Student: The target is the chemotaxis protein CheW from Bacteroidota: MENQKTVEINSYLIFKIGEEEFAAHASKVQRILELQPITTIPKAQKYMKGVINLMGKVLPVIDARSKMGLPEKEPDNNTCIIVLEIKKGLRVVETGIIVDSVQSVIEIQKQEIQDPPALGVEVNTDFIHGLVKQDDKFIMILDVDNVFSTEEVVKLKEVSEDEPIEEVEKVHED

The starting nanobody, numbered sequentially like the target, is: QVQLVESGGGLVQVGGSLRLSCVVSGSVSSIFEIGWYRQAPGKRREMVADIVVNGNLNYAGSVKGRFTISRDNAKKTSYLQMNNVKPEDTGVYYCRLMLSGGYWGQGTQVTVSS

In silico complex, binder last:
């Protein structure tokens, strides 16, 4: 790879879950959506809020607070859904994660990224790529492809392929 | 405080063209994800086009090939070029900046007449 070509876009989307700031590489972010009504699926897994219709496709939506082990929070006007592309082995799925807010896009150079410190014995950190210090606080960089286990990715794929989206608009009544 | 102001709406004949602008002002470092939405009478607001955080462009199927979204980060402005307009393009057009949870403009009316 050439140096000019491998000076990749080092753009990261910064978002909040609780009081903590997280980052995801821009290449993994398909889009950002406002929070919208989520259709609950019978027998949905506990980590799944449900599904939404994204341009004719079924998109499973996950609560990022639940995934991170944080307390639940009532949505507000800052709450939105980040649509991520997750690659696990040969599987590629899209999922929406509910976050408390979207903050900015910043450039993060690889040499600025520090290894994550130990977070405690009960915290799985496979989903954390690293940390970066900005001013007087840290931003936790996600390893997006490791946020979900292989089993969870299989279930996300099944939901996105098997569950129909019910339309709530009355456009077709006539 | 962030404010979005759409302009450029109006009356346009079927097959004609119109260019909408959205100027973002206030405490904003960049317009990293911005989109255009529209609302026809009696319908839900729908996405028309957006520029997502990685720079990719997305279009609703009904406008693909006819509309072009662009942005100028230096001017904090997004544009929607509407070509070959159809009656179903009639509606109020809103821009949306994805910051915090999203900011909306007040909208600009586009009316397509035969």

Every structure and binding effect here is computed, not measured.

The first step makes the binder swaps Val53→Ile, Asn54→Ser and Gly101→Asn. Is it better, worse or a tie?

Tutor: Worse, by prediction. In the starting binder, CDR2's Val53 rests against target Val29, while neighbouring Asn54 and CDR3's Gly101 only graze the surface. The variant cannot be placed reliably, so contacts offer no explanation. The starting design remains the incumbent, the one to beat.

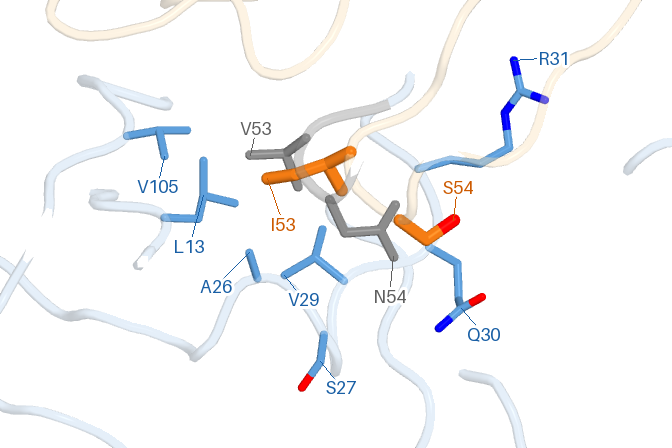
Val53→Ile and Asn54→Ser are shown with old side chains in gray, new ones in orange, and target residues including Ala26, Ser27 and Val29 in blue. The close-ups each come from a single predicted structure, whose polar contacts are dashed; some don't hold up in repeat predictions, and the text doesn't count them.

Student: Do Ile31→Val, Val53→Ile and Asn54→Gly improve affinity?

Tutor: No, predicted affinity drops. Binder Ile31, in CDR1, has no lasting contact to lose, and no dependable complex emerges. This step shares Val53→Ile with the previous one, but both also replace Asn54, so neither position can be singled out.

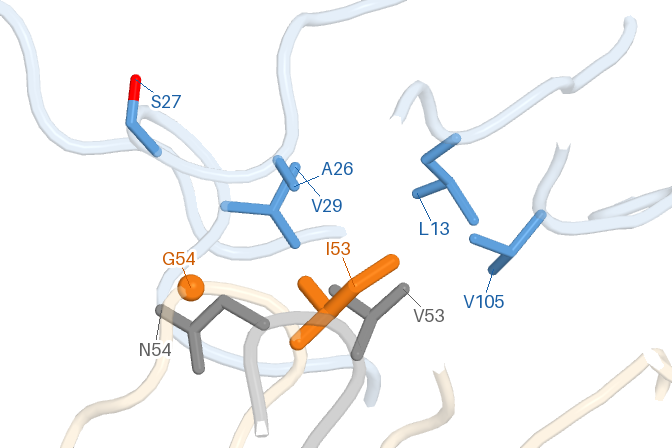
Val53→Ile and Asn54→Gly appear with target Ala26, Ser27 and Val29.

Student: What is the impact of Phe32→Asn and Gly101→Asn on binding strength?

Tutor: Predicted binding strength decreases. CDR1's Phe32 lies against target strand residues Val102, Ser104 and Val105. A small polar amide probably replaces that hydrophobic ring poorly, though the variant's placement is uncertain and the other swap may contribute.

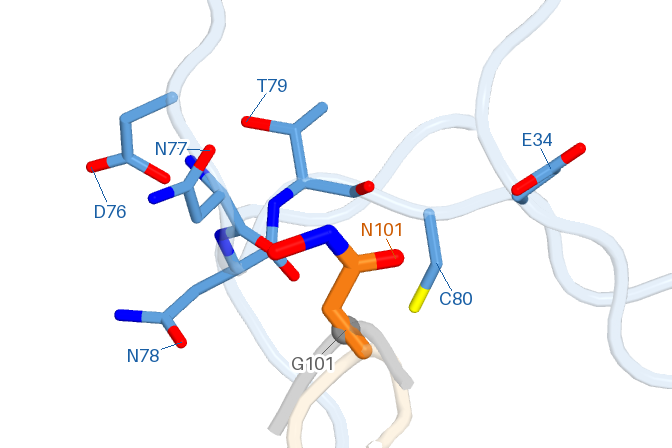
Gly101→Asn appears with target Asn77, Asn78 and Cys80.

Student: How would you tag Phe32→Met with Asn54→His: better, worse or tie?

Tutor: Far worse, in the prediction. The binder trades its ring for a flexible chain and puts a bulkier residue where Asn54 skims target Ala26, Ser27 and Val29. Either could spoil the fit, but there is no trustworthy structure to say which.

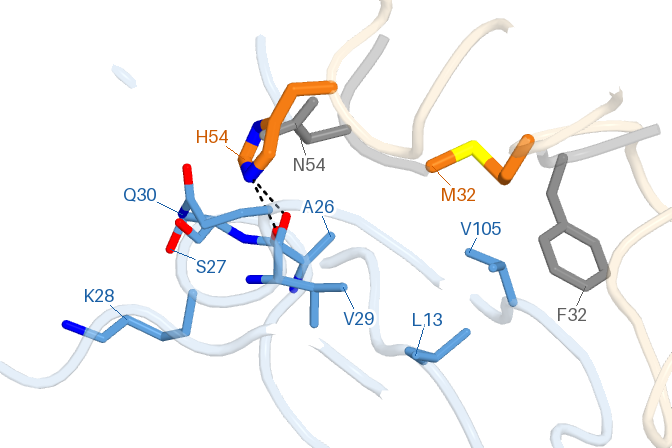
Phe32→Met and Asn54→His appear with target Ala26, Ser27, Val29 and Val105.

Student: Does affinity improve with Ile31→Val and Glu33→Gln?

Tutor: Yes, predicted affinity improves, making this the incumbent. Like the glutamate before it, CDR1's Gln33 sits against target Arg31 and Ile32 and hydrogen-bonds to the Ile32 backbone. Binder Val31 makes no lasting contact, while binder Met98 gains one with target Glu34. A neutral amide may suit this spot because it is cheaper to bury and can donate hydrogen bonds, but the two swaps are not separated.

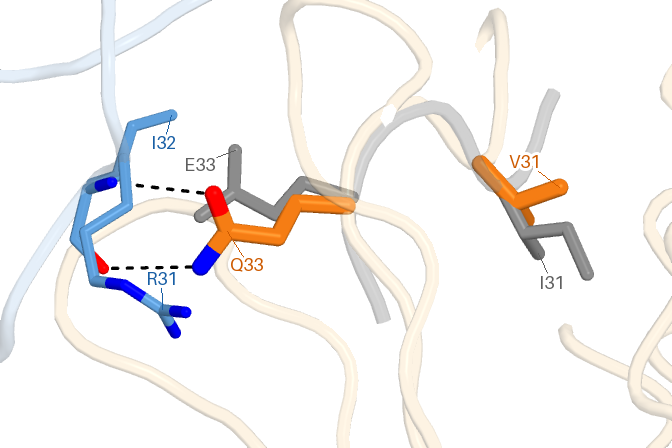
Ile31→Val and Glu33→Gln appear with target Arg31 and Ile32.

Student: What do Gln33→Glu and Asn54→Ser do to binding strength?

Tutor: Computed binding strength falls sharply. Binder Glu33 still meets target Ile32 but loses the backbone hydrogen bond and the Arg31 contact. Binder Ser54 merely brushes the surface, where Asn54 leans on target Ser27. A new hydrogen bond from binder Ser29 to the target's Val105 backbone apparently cannot compensate.

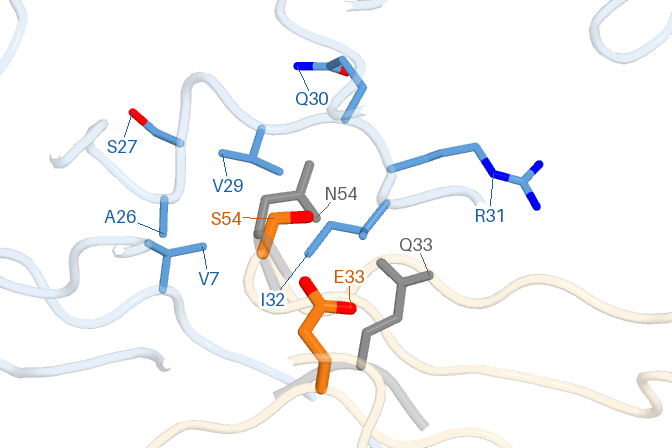
Gln33→Glu and Asn54→Ser appear with target Ser27, Arg31 and Ile32.

Student: Is Asp50→Gly with Gly101→Ala better, worse or a tie?

Tutor: It is predicted to be far worse. CDR2's Asp50 forms a salt bridge with target Arg31, which glycine cannot do, and alanine adds bulk near target Asn77 and Asn78. Both are only plausible causes, since the variant finds no convincing position.

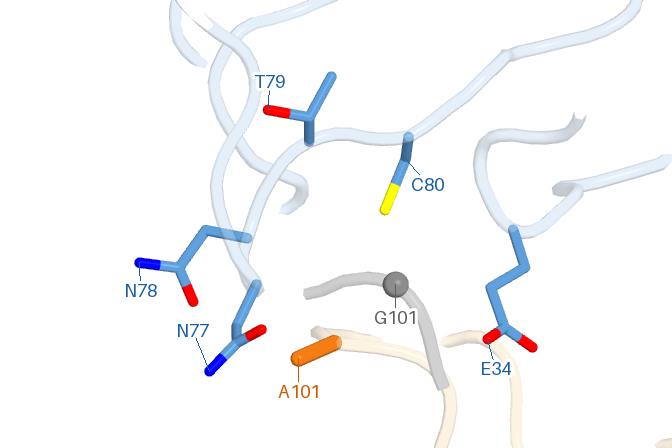
Gly101→Ala appears with target Asn77, Asn78 and Cys80.

Student: Do Ser29→Gln and Val52→Phe raise affinity?

Tutor: No, modelled affinity drops steeply. In the incumbent, CDR1's Ser29 just reaches target Ser104, and CDR2's Val52 presses on target Arg31. A rigid ring may be too bulky beside that strand, though no reliable complex confirms it.

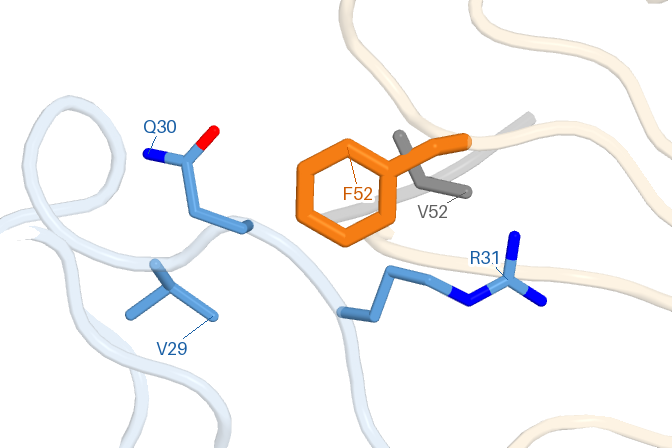
Val52→Phe appears with target Val29, Gln30 and Arg31.

Student: Identify the impact of Gln33→Asp and Val52→Thr.

Tutor: Predicted binding strength decreases greatly. Binder Asp33 keeps contact with target Ile32 but loses Arg31 and the backbone hydrogen bond, perhaps because it is shorter and charged. Binder Thr52 gains a hydrogen bond to the target's Gln30 backbone. The nanobody also shifts, bringing its Val53 to target Val105 and its Asn58 to target Arg31, so new contacts alone guarantee nothing.

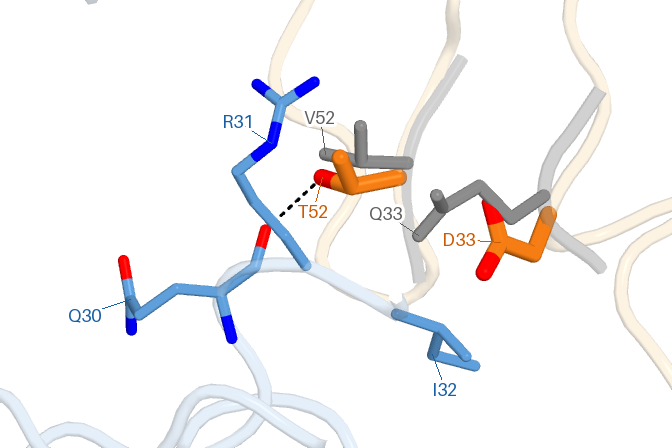
Gln33→Asp and Val52→Thr appear with target Gln30, Arg31 and Ile32.

Student: Which tag fits Gly55→Asn with Leu99→Ile?

Tutor: Roughly a tie in the prediction, so the incumbent stays. CDR3's Ile99 sits more firmly on target Gln103 than leucine does, but binder Met98 loses target Glu34, and these changes may cancel. Binder position 55 only skims the target either way.

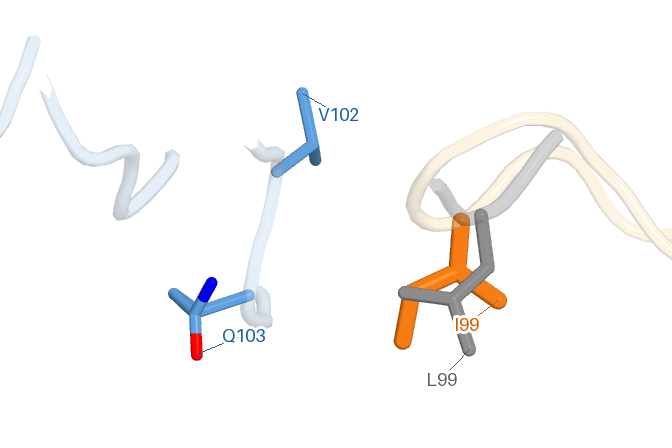
Leu99→Ile appears with target Val102 and Gln103.

Student: Is affinity improved by Gln33→Glu and Asn54→Gly?

Tutor: No, expected affinity drops heavily. The swaps replace the binder's contacts to target Arg31, Ile32 and Ser27 with no credible arrangement. Both returns to glutamate fare badly, but each also removes binder Asn54, so the charge cannot take all the blame.

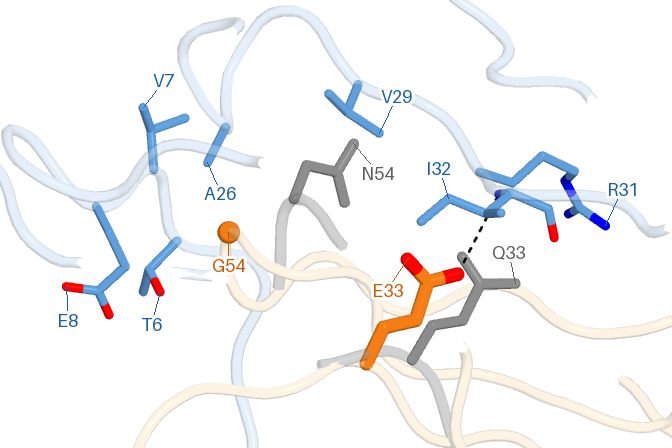
Gln33→Glu and Asn54→Gly appear with target Ala26, Val29, Arg31 and Ile32.

Student: How does binding strength respond to Val52→Leu and Gly102→Ala?

Tutor: Predicted binding strength increases, and both swaps enter the incumbent. Binder Leu52 covers target Gln30 as well as Arg31. Beside it, Val53 gains contact with target Arg31 and a hydrogen bond between its own backbone and that of target Gln30, although binder Asp50 loses its salt bridge. CDR3's Ala102 only grazes target Glu34. Leucine's longer, flexible chain may fit the strand better, but its effect is not isolated.

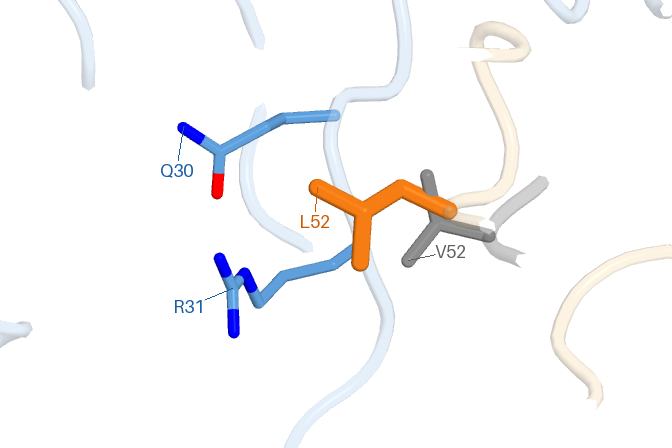
Val52→Leu appears with target Gln30 and Arg31.

Student: Better, worse or tie for Leu52→Thr with Arg96→Lys?

Tutor: Worse, as computed. Binder Thr52 hydrogen-bonds to the target's Gln30 backbone, CDR3's Lys96 turns a faint contact with target Glu34 into a salt bridge, and binder Asp50 regains its own bridge. However, binder Val53 loses its backbone bond to target Gln30 and its contact with Arg31. That close fit may be worth more here than the added polar pairs.

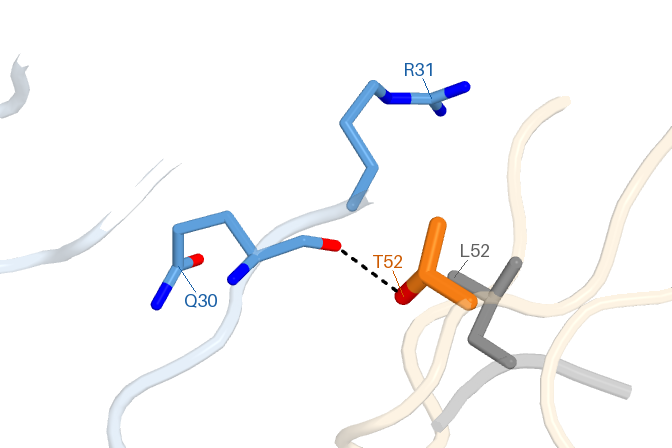
Leu52→Thr appears with target Gln30 and Arg31.

Student: Can you tell me whether Val53→Tyr and Ser100→Gln improve affinity?

Tutor: They do not: predicted affinity drops sharply. Binder Val53 nestles among target Ala26, Val29, Arg31 and Ile32, whereas tyrosine engages only Ala26. CDR3's Gln100 keeps a hydrogen bond to target Val102 and meets Gln103, but gives up Asn78. The binder shifts, and its Asn54 loses a backbone bond to target Val29, suggesting that one or both larger side chains do not fit.

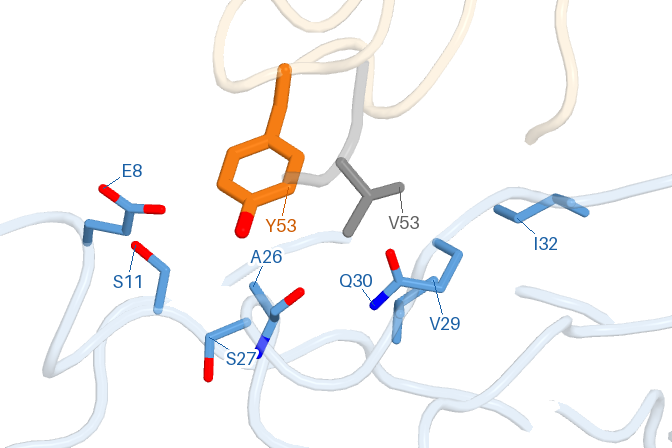
Val53→Tyr appears with target Ala26, Val29, Gln30 and Ile32.

Student: What is the impact of Asn54→Thr, Asn56→Arg and Leu57→Ile?

Tutor: Modelled binding strength increases, and this becomes the incumbent. Where binder Asn56 has no stable contact, Arg56 lies along target Gln30, hydrogen-bonds to its side chain and backbone, and forms a salt bridge with target Glu94. Binder Thr54 rests on target Ala26 instead of bonding to Val29, and binder Ile57 stays uninvolved.

The nanobody shifts: its Phe32 gains target Ala26 and Val29, and its framework Met47 reaches target Met55, while its Gln33 and Val53 give up some contacts. Arginine's reach and charge offer a likely explanation, though the three swaps share the result.

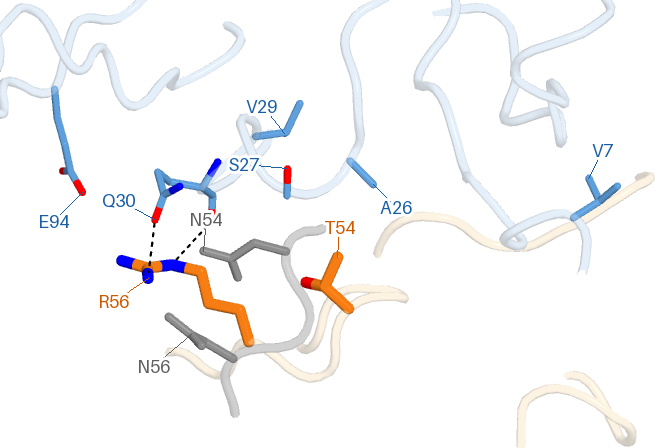
Asn54→Thr and Asn56→Arg appear with target Ala26, Gln30 and Glu94.

Student: How would you tag Phe32→Trp with Asn58→Thr?

Tutor: Far worse, by prediction. Binder Trp32 meets the same target residues as phenylalanine: Leu13, Ala26, Val29, Ile32 and Val105. Binder position 58 moves from target Arg31 to Met55, and binder Arg56 loses its bond to the target's Gln30 backbone. The larger ring may strain the fit, but these modest changes do not fully explain so large a drop.

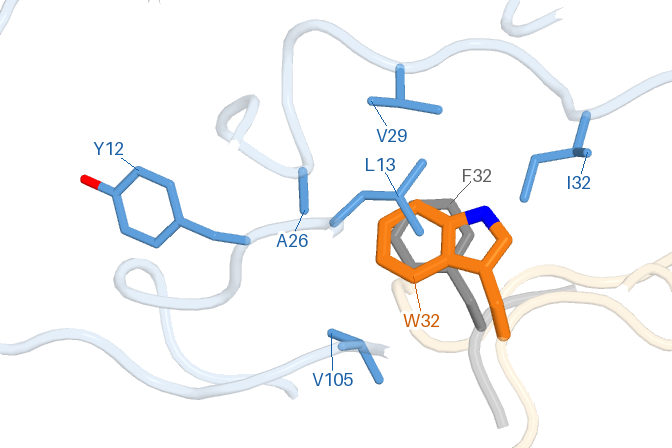
Phe32→Trp appears with target Leu13, Ala26, Val29, Ile32 and Val105.

Student: Do Ser30→Arg and Asp50→Pro improve affinity?

Tutor: No, computed affinity falls steeply. CDR1's Arg30 gains a salt bridge with target Glu107, where serine only brushes Val105. But binder Pro50 cannot keep the incumbent's salt bridge to target Arg31, and may distort the backbone. The binder shifts, its Met47 leaves target Met55, and its Arg56 loses both target Glu94 and the Gln30 backbone bond. The new charge pair seems a poor exchange.

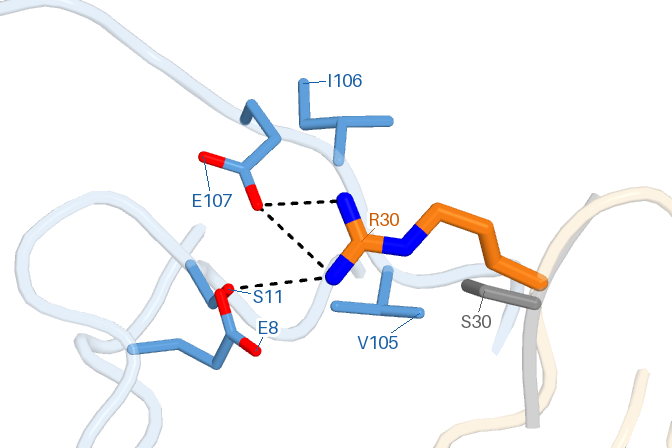
Ser30→Arg appears with target Val105 and Glu107.

Student: Which design is best overall?

Tutor: The incumbent carrying Ile31→Val, Glu33→Gln, Val52→Leu, Asn54→Thr, Asn56→Arg, Leu57→Ile and Gly102→Ala. It is predicted to be far better than the start, with a confidently modelled interface.

Its sequence is: QVQLVESGGGLVQVGGSLRLSCVVSGSVSSVFQIGWYRQAPGKRREMVADILVTGRINYAGSVKGRFTISRDNAKKTSYLQMNNVKPEDTGVYYCRLMLSGAYWGQGTQVTVSS

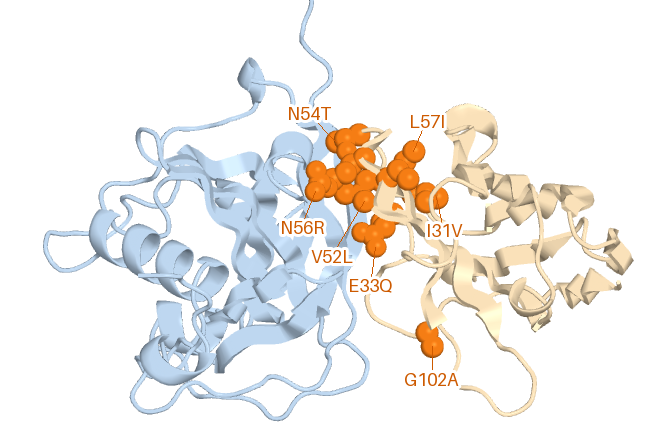
The whole final complex shows the target in pale blue and the binder in pale orange, with side chains that differ from the start as orange spheres.

Student: What does this target want from a binder?

Tutor: The predictions favor a close fit along the target strand from Gln30 to Leu33. In CDR1, that means a phenylalanine-sized ring at 32 for the hydrophobic patch around target Leu13, Val29 and Val105, and a neutral amide at 33 for the target's Ile32 backbone.

In CDR2, they favor an acid at 50 facing target Arg31, leucine at 52 against the strand, threonine at 54 on target Ala26, and a long positive side chain at 56 reaching target Gln30 and Glu94. Binder Asn58 and Met47 add support at target Arg31 and Met55.

In CDR3, Arg96 pairs with target Glu34, hydrophobic Met98 covers target Ile32 and Leu33, and small, polar Ser100 bonds to the backbone of target Asn78 and Val102.

The predictions disfavor designs that replace binder Phe32 or Asp50, put an acid at 33, or add aromatic rings at 52 or 53. Since every step combines swaps, each single-position preference remains an inference.